Q: Two sequences set the scene, each numbered sequentially along its own chain. The target is a bacterial cytoplasmic protein, or perhaps one domain of it.
Target: MEALFDPRDLLELAAARMPFGKYRGWLLIDLPEPYVVWFARQGFPEGKLGRMLQALYEIKANGLEALFDPLREPFRPHEKRR
The binder is an antibody Fv, with a heavy chain (HC) and a light chain (LC).
Starting binder: VH: EVQLVQSGPEVKKPGASIKVSCRASGYTSSSYIITWVRQAPGQGLEWMGWIFMGLPVSNSAQKFQGRVTMTTDTSTSTAYMEVRSLRSDDTAVYYCARHPIFFRSRKSKLYWGQGTLVTVSS VL: DIVMTQSPLSLPVTLGQPASISCRSSRGLRSPGGPIKLNWFQQRPGQSPRRLIHNADVRASGVPDRFSGSGSRTDFTLKISRVEAEDVGVYYCMQTAQEPYTFGQGTKVEIK

Predicted complex (target, then binder):
């Protein structure tokens, strides 16, 4: 079966936070690129977190970060700067 | 299996508009990214932009801004790209491609439409 | 705009022999430690393009292992370890580091 993409998954990705490690509490979409690439090399965690990190890696690797721009403003006016 | 079927070839005069369609079939998702690329006869590939089906998010190359509009119809799983004020140097095969980025599957194949030849001649 | 320059533009090859295509970018295609935003595409005669390699050295799904990519920062190489008849076509590198995304001029591979 081909992978199914749910628009809700993209919204969840844009709001999700890292639950552990050096960047615990950071939005996934704000994680430094080297950290995301490290997961791609070592293996993504199992479950939803791993799928979200893999999607994030693919977005970054393909230069599609602009997908997140309209999803950030309503939730994060003062949280982080890019 | 995912298939992208594009509208048929067209001949246009300078100054006219063309709207190329790209319909996706073979899956149940209504959300994906469509990239548009063109290729003038005997020339290389040129990126035009991308659009997300399911959210109002897109981006296009600066050289096309003002002349190109990308839209989608999620009820028919169809992406559209319109080029206005056509010039002879817009003669090209126009391709749509579906990005694999938003799959939960380990399969990550980029799918392409068959191409749409648009000929602009006076 | 990032300019992508391929070499050679025409590459006659002998069946069963290796082939190598170079691609150079006018700017670096990655931040330190980040993804390398370089792709390779194949376009067989009369067909739509097909992605062979992403992230400079990762084969896309379904691509034979005779295709490999390598390189860093601004200099990249696509190799075919043993050319087969179906490998005839035009090969493009493409960067996704900065919009507008840009392709190289193409390298036409044909059998001698």
């Amino acid at each position: 079966m081909e992978a199914l993409f749910d628009p809700r998954d993209l919204l969840e990705l844009a709001a999700a936070r890292m639950p552990f490690g050096k960047y615990r509490g950071w939005l996934l979409i704000d994680l430094p690129e080297p950290y995301v690439v490290w997961f791609a090399r070592q293996g993504f965690p199992e479950g939803k977190l791993g799928r979200m990190l893999q999607a994030l890696y693919e977005i970054k690797a393909n230069g599609l970060e602009a997908l997140f721009d309209p999803l950030r403003e309503p939730f994060r006016p003062h949280e982080k700067r890019r | 299996e995912v298939q992208l079927v594009q509208s048929g070839p067209e001949v246009k005069k300078p100054g006219a508009s063309i709207k190329v369609s790209c319909r996706a079939s073979g899956y149940t998702s209504s959300s994906y990214i469509i990239t548009w690329v063109r290729q003038a006869p005997g020339q290389g590939l040129e990126w035009m932009g991308w659009i997300f089906m399911g959210l109002p998010v897109s981006n296009s190359a600066q050289k096309f801004q003002g002349r190109v509009t990308m839209t989608t119809d999620t009820s028919t799983s169809t992406a559209y790209m319109e080029v206005r004020s056509l010039r002879s140097d817009d003669t090209a095969v126009y391709y749509c491609a579906r990005h694999p980025i938003f799959f939960r599957s380990r399969k990550s194949k980029l799918y392409w439409g068959q191409g749409t030849l648009v000929t602009v001649s006076s | 705009d990032i300019v992508m320059t391929q070499s050679p533009l025409s590459l006659p090859v002998t069946l069963g022999q290796p082939a190598s295509i170079s691609c150079r970018s006018s700017r670096g295609l990655r931040s330190p430690g980040g993804p390398i935003k370089l792709n390779w595409f194949q376009q067989r005669p009369g067909q739509s393009p097909r992605r062979l390699i992403h992230n400079a050295d990762v084969r896309a799904s379904g691509v034979p292992d005779r295709f490999s990519g390598s390189g860093s920062r601004t200099d990249f190489t696509l190799k075919i370890s043993r050319v087969e008849a179906e490998d005839v076509g035009v090969y493009y590198c493409m960067q996704t580091a900065q919009e507008p995304y840009t392709f190289g001029q193409g390298t036409k591979v044909e059998i001698k």
What does the site on the target look like?

A: It is mostly helical. Leucines such as Leu10, Leu11, Leu64, Leu67 and Leu71 offer greasy surface, while Glu33, Glu58 and Lys60 offer charge. Near the start of the chain, a loop carries Phe5 and Asp6. Every structure and every binding outcome discussed here is computed; none has been measured in a laboratory. For the starting binder, the model cannot settle on a placement.

Q: The first step makes two heavy-chain edits: Val57Glu in CDR2 and Arg104Met in CDR3. With no reliable placement, neither old residue has contacts to describe. What happens?

A: The pair is predicted to impair binding, so the starting binder remains the running best. The new Glu57 and Met104 have no dependable placement either, so the contacts cannot explain the drop.

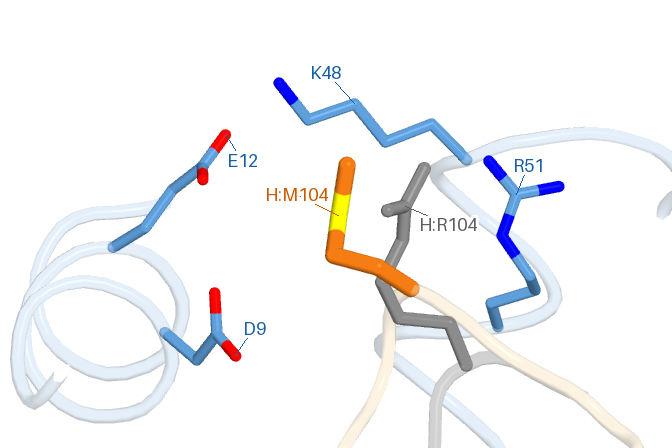
HC Arg104Met, with the old side chain in gray, the new one in orange and target residues Asp9, Glu12, Lys48 and Arg51 in blue; the old binder is laid onto the new pose. In every panel, a dashed line is a polar contact in that particular model; the text counts only contacts that most of the models share.

Q: Next, from that same start, come HC Ser108Gln in CDR3 and LC Tyr101His in CDR3. Again the old residues have no trustworthy contacts. Does this pair help?

A: Yes, predicted affinity is higher, and both edits enter the running best. A usable pose now appears. LC His101 hydrogen-bonds to the backbone of target Gly63, while HC Gln108 only grazes Glu58. The polar histidine may help fix the light chain here, though the two edits are not separated.

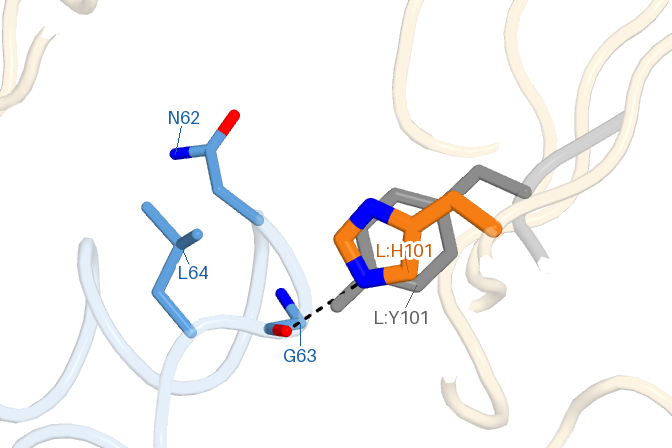
LC Tyr101His beside target residues Asn62, Gly63 and Leu64.

Q: This step pairs HC Thr28Ser in CDR1 with HC Val57Trp in CDR2. Thr28 has no steady contact; Val57 rests against target Leu67, Pro70 and Leu71. Is a larger aromatic better there?

A: The model says the pair is less likely to bind, and the running best stands. Trp57 reaches Leu10, Leu67 and Leu71 but leaves Pro70, and Ser28 only brushes Glu2. The whole pose shifts: HC Leu55 loses Leu11 and HC Ile101 loses Leu64. Tryptophan's bulk may be what disturbs the fit, though Thr28Ser came with it.

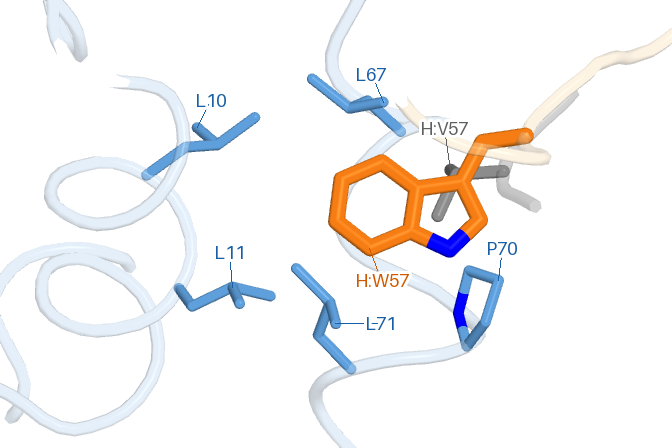
HC Val57Trp beside target residues Leu10, Leu11, Leu67, Pro70 and Leu71.

Q: Now HC Arg104Pro in CDR3 joins LC Pro35Ile in CDR1. Arg104 just grazes target Gln54, and Pro35 sits against Ala61. What do they do together?

A: They are predicted to improve binding, and both are kept. Ile35 now lies against Glu33, Val37, Tyr57, Lys60 and Ala61, whereas Pro104 touches nothing steadily. HC Gln108 gains a hydrogen bond to Glu58, and the backbone of LC Gly33 gains one to Glu33, but LC Lys37 loses its salt bridge with Glu33. The wider nonpolar contact of isoleucine is a plausible reason, not a proven one.

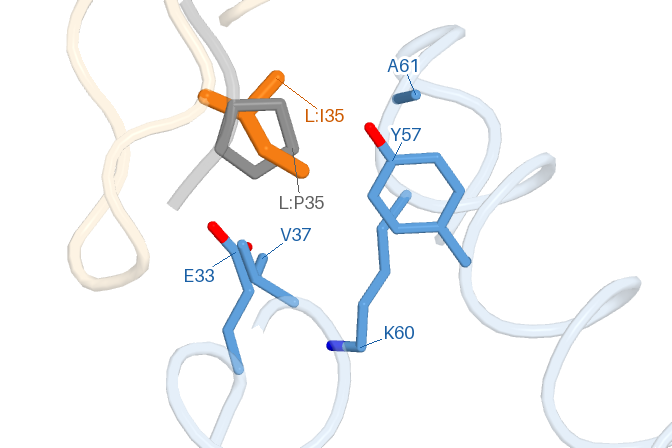
LC Pro35Ile beside target residues Glu33, Val37, Tyr57, Lys60 and Ala61.

Q: Three edits arrive at once: HC Ser29Glu in CDR1, HC Val57Ile in CDR2 and LC Gly34His in CDR1. Ser29 has no steady contact, Val57 sits against target Leu67 and Pro70, and Gly34 skims Glu33. Where does that lead?

A: Predicted affinity rises, and all three join the running best. Ile57 covers Leu67, Pro70 and Leu71. His34 hydrogen-bonds to Glu33 and lies against Glu33 and Pro34, while Glu29 merely skims Phe5. LC Lys37 has its salt bridge with Glu33 back, though HC Gln108 loses its hydrogen bond to Glu58. Fuller contact from isoleucine and histidine may contribute, but nothing here divides the credit.

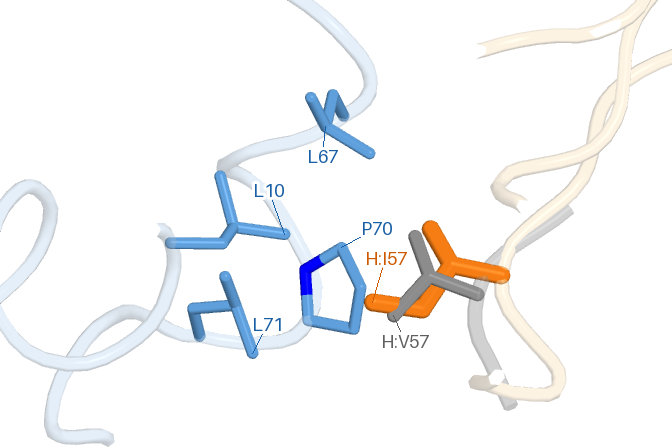
HC Val57Ile beside target residues Leu10, Leu67, Pro70 and Leu71.

Q: Here HC Leu55Tyr in CDR2 comes with HC His99Leu in CDR3. Leu55 rests on target Pro7, and His99 on Asn62 and Leu64. Do the swaps matter?

A: Hardly: predicted affinity is about the same, and the running best is unchanged. Tyr55 turns to Leu11 and Leu71, while Leu99 keeps Asn62 but drops Leu64. HC Ser30 also loses its contacts with Asp6. New nonpolar contact from the tyrosine may offset those losses.

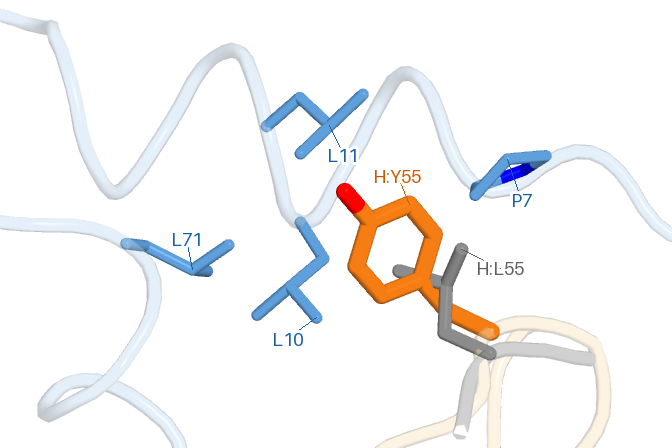
HC Leu55Tyr beside target residues Pro7, Leu10, Leu11 and Leu71.

Q: HC Leu55Tyr returns, now with LC Lys37Tyr in CDR1. Leu55 still rests on target Pro7. Lys37 forms a salt bridge with Glu33 and hydrogen-bonds to the backbone of Lys60. Can tyrosine replace that lysine?

A: Not in this pairing: predicted affinity falls sharply, and neither edit is kept. Tyr37 hydrogen-bonds to Glu33 and sits against Ala61, and Tyr55 again meets Leu11 and Leu71. Missing are the salt bridge, the LC His34 hydrogen bond to Glu33 and HC Phe52's contact with Leu67. Losing lysine's positive charge beside an acid may be part of the cost.

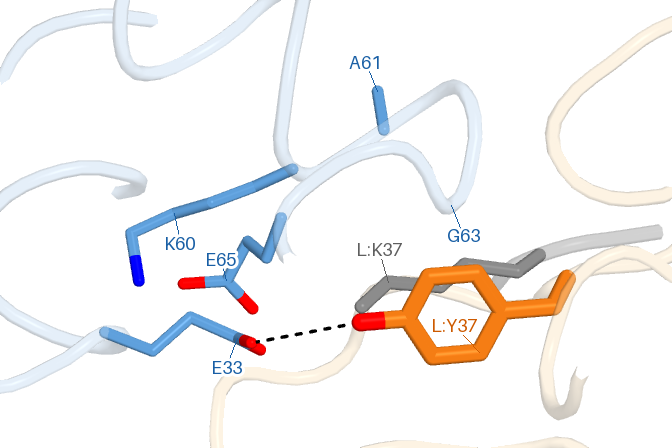
LC Lys37Tyr, paired with HC Leu55Tyr, beside target residues Glu33, Lys60, Ala61, Gly63 and Glu65.

Q: The same LC Lys37Tyr now comes with HC Ser31Gly in CDR1 and HC Pro100Asp in CDR3. Lys37 has the contacts just described, Ser31 hydrogen-bonds to the backbone of target Asp6, and Pro100 has no steady contact. Is the result similar?

A: No, this time predicted affinity barely moves, and the running best stays put. Tyr37 keeps the hydrogen bond to Lys60's backbone and sits against Ala61. Gly31 only brushes Phe5, and Asp100 only brushes Glu58. HC Lys109 gains a salt bridge with Glu58, which may make up for the one lost at Glu33. So Lys37Tyr is not ruinous in every setting.

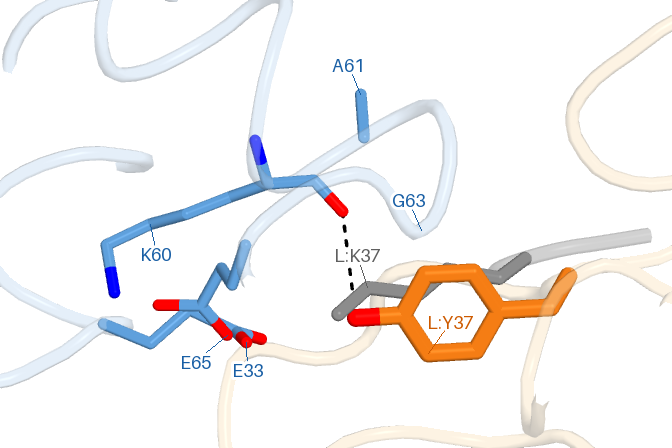
LC Lys37Tyr, alongside HC Ser31Gly and HC Pro100Asp, beside target residues Glu33, Lys60, Ala61, Gly63 and Glu65.

Q: LC Lys37Tyr appears again, with HC Glu29Asp in CDR1. Lys37 holds target Glu33 and Lys60 as before, and Glu29 skims Phe5. What now?

A: The pair is predicted to impair binding, so the running best holds. Tyr37 makes only slight contact with Glu33, Lys60, Ala61 and Gly63; Asp29 skims Ala3 and Phe5. LC Ser31 and the backbone of LC Gly33 gain hydrogen bonds to Glu33, but LC His34 loses its own. The missing lysine charge may again contribute, although Glu29Asp is not ruled out.

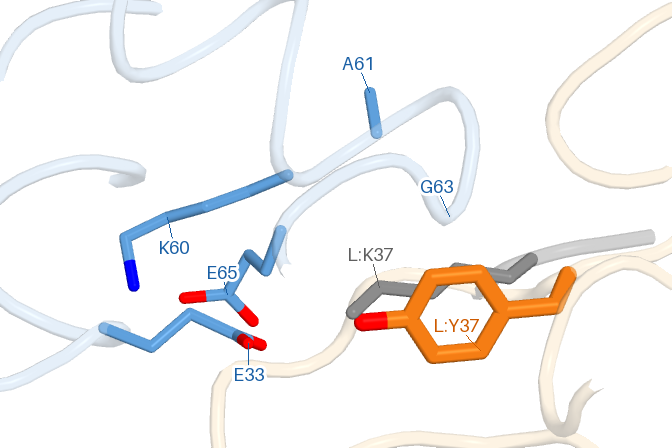
LC Lys37Tyr, alongside HC Glu29Asp, beside target residues Glu33, Lys60, Ala61, Gly63 and Glu65.

Q: Two trims to valine follow: HC Ile33Val in CDR1 and LC Thr96Val in CDR3. Ile33 sits against target Leu64 and Leu67. Thr96 hydrogen-bonds to the backbone of Ala61 and touches Asn62. Does either loss show?

A: Not noticeably; predicted affinity is level, and the running best remains. Val33 still meets both leucines. Val96 gives up the hydrogen bond but touches Asn62 and Gly63. Valine is nonpolar like isoleucine, which probably explains why position 33 tolerates it.

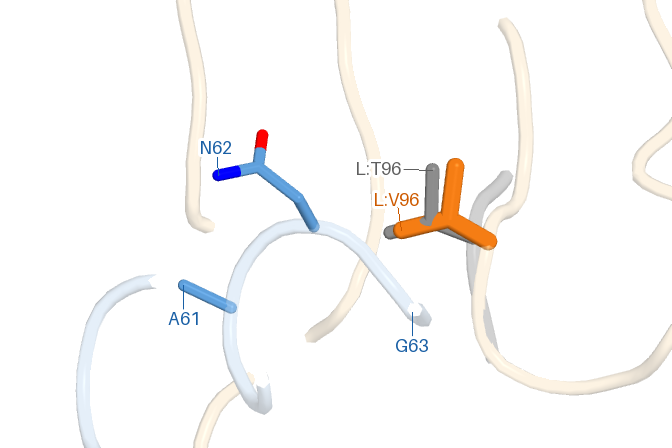
LC Thr96Val beside target residues Ala61, Asn62 and Gly63.

Q: Now two neighbors in LC CDR1 change: His34Tyr and Ile35Glu. His34 hydrogen-bonds to target Glu33 and lies against Glu33 and Pro34. Ile35 touches Glu33, Val37, Tyr57, Lys60 and Ala61, with a backbone hydrogen bond to Glu33. Does a charge fit there?

A: It seems tolerated: predicted affinity is roughly unchanged, and the edits are not carried forward. Glu35 forms a salt bridge with Arg41 and a hydrogen bond to Tyr57, keeping its backbone bond but less nonpolar contact. Tyr34 still lies against Glu33 and Pro34 without the hydrogen bond. The new charge pairing may balance what is lost.

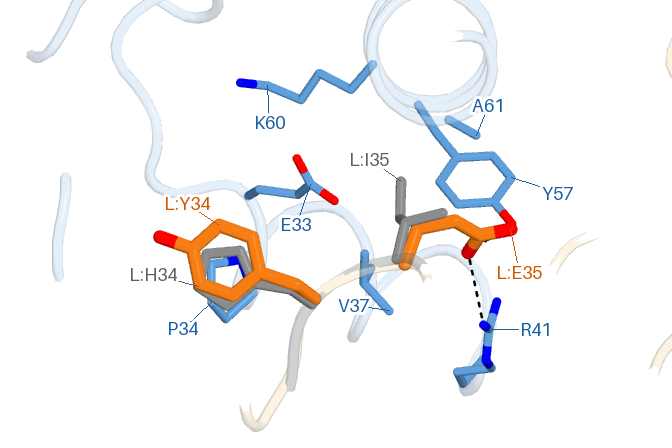
LC His34Tyr and LC Ile35Glu beside target residues Glu33, Pro34, Val37, Arg41, Tyr57, Lys60 and Ala61.

Q: HC Ile33Asp in CDR1 is joined by LC His34Asn in CDR1. Ile33 sits against target Leu64 and Leu67; His34 holds Glu33 and touches Pro34. How does the model respond?

A: Predicted affinity is far lower, and the running best stands. Asp33 barely meets Leu64, and Asn34 only skims Glu33. LC Lys37 also loses its salt bridge with Glu33. A negative charge facing leucines is a likely culprit, but the asparagine may share the blame.

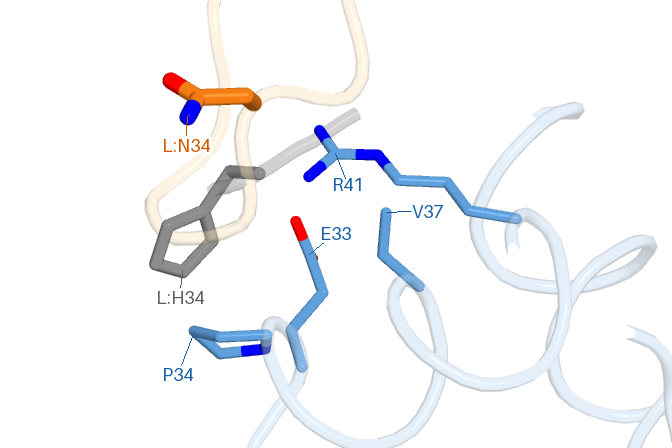
LC His34Asn beside target residues Glu33, Pro34, Val37 and Arg41.

Q: LC Thr96Val is back, with HC Gly54Leu in CDR2 and HC Phe103Val in CDR3. Thr96 bonds to the backbone of target Ala61 and touches Asn62, Gly54 has no steady contact, and Phe103 grazes Gln54. Is there a gain?

A: None to speak of: predicted affinity is about even, and nothing is carried forward. Leu54 reaches Pro7, Val103 reaches Ala3, and Val96 touches Asn62 and Gly63. The pose shifts, and HC Ser30 and Ser31 lose their contacts with Asp6. New nonpolar contacts may simply offset lost polar ones.

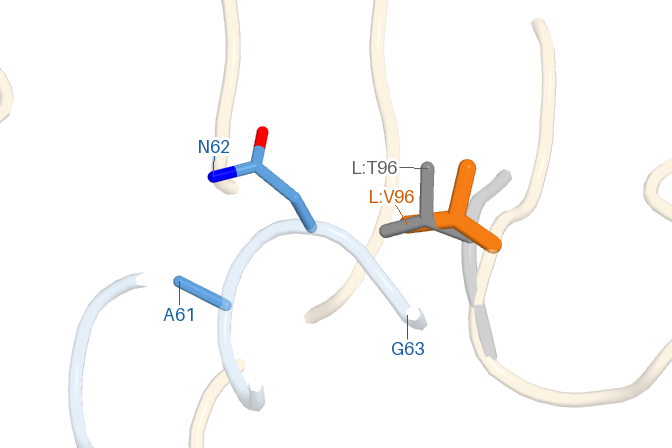
LC Thr96Val, alongside HC Gly54Leu and HC Phe103Val, beside target residues Ala61, Asn62 and Gly63.

Q: Next are HC Ser31Asn and LC Ile35Trp, both in CDR1 loops. Ser31 bonds to the backbone of target Asp6. Ile35 has the broad contacts and backbone bond already described. Does the larger ring help?

A: By the model, this pair is much less likely to bind, and the running best is kept. Trp35 touches the same five residues as Ile35 but loses the backbone hydrogen bond to Glu33. Asn31 keeps its bond to Asp6's backbone and adds Phe5, yet HC Ser30 loses Asp6. Tryptophan's size may strain the fit, but the contacts only partly explain so large a drop.

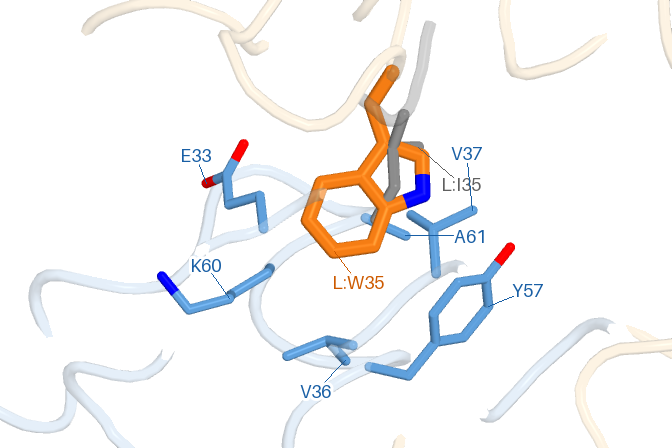
LC Ile35Trp beside target residues Glu33, Val36, Val37, Tyr57, Lys60 and Ala61.

Q: This step combines HC Thr28Ile in CDR1 with HC Ile57Arg in CDR2. Thr28 skims target Ala3; Ile57 covers Leu67, Pro70 and Leu71. Can arginine work at 57?

A: Here the predicted loss is large, and the running best is unchanged. Arg57 hydrogen-bonds to the backbone of Ala66 and still touches Pro70, but leaves both leucines. Ile28 only brushes Glu2, and LC Lys37 loses its salt bridge with Glu33. Placing a positive charge at a greasy patch probably hurts, though Thr28Ile was present too.

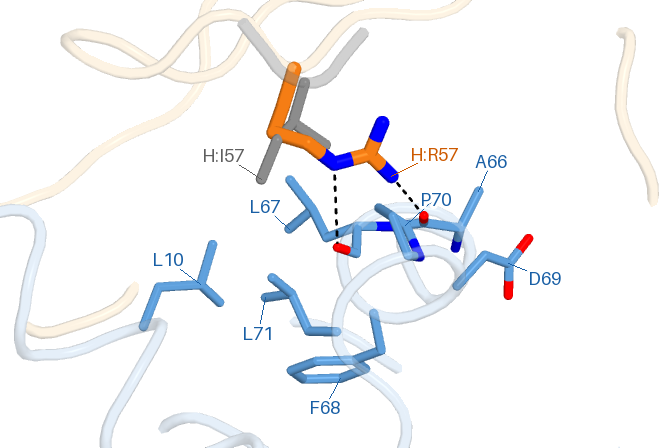
HC Ile57Arg beside target residues Leu10, Ala66, Leu67, Phe68, Asp69, Pro70 and Leu71.

Q: Which design stands as the overall best?

A: It is the one carrying HC Ser29Glu, Val57Ile, Arg104Pro and Ser108Gln, with LC Gly34His, Pro35Ile and Tyr101His. It is predicted to bind far better than the start, now with a confident pose.
Final binder: VH: EVQLVQSGPEVKKPGASIKVSCRASGYTESSYIITWVRQAPGQGLEWMGWIFMGLPISNSAQKFQGRVTMTTDTSTSTAYMEVRSLRSDDTAVYYCARHPIFFPSRKQKLYWGQGTLVTVSS VL: DIVMTQSPLSLPVTLGQPASISCRSSRGLRSPGHIIKLNWFQQRPGQSPRRLIHNADVRASGVPDRFSGSGSRTDFTLKISRVEAEDVGVYYCMQTAQEPHTFGQGTKVEIK

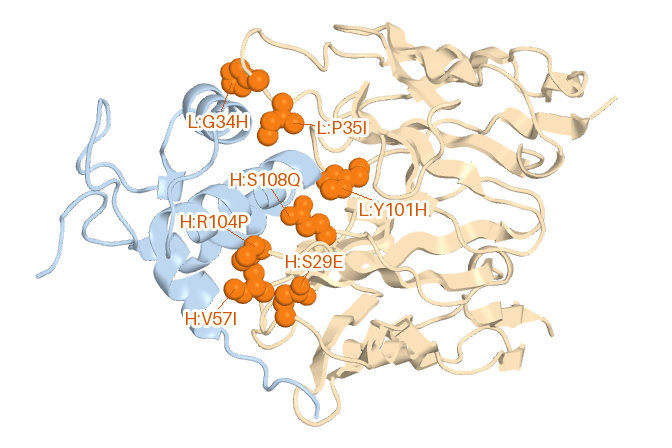
The whole final complex, with the target in pale blue, the binder in pale orange and the side chains that differ from the start as orange spheres.

Q: So what does this target want from a binder?

A: The predictions favor a greasy heavy chain and a more polar light chain. HC Ile33 and Ile57, with Trp50 and Phe52, cover the target's leucines. Position 33 accepts isoleucine or valine, and 57 favors a mid-sized aliphatic; the steps with aspartate at 33, or with tryptophan or arginine at 57, all fared worse. HC 55 tolerates leucine or tyrosine in one pairing. HC Ser30 and Ser31 add polar contacts at Asp6.

On the light chain, His34 and Lys37 answer Glu33, and lysine is the safer choice at 37, since tyrosine gave mixed results. Position 35 suits isoleucine; glutamate was tolerated alongside Tyr34, while tryptophan came with a large predicted loss. His101 bonds to Gly63's backbone, and 96 accepts threonine or valine. Avoid charges facing the leucines and oversized rings in fitted spots. Because these edits came in groups, each lesson is a lead, not a rule.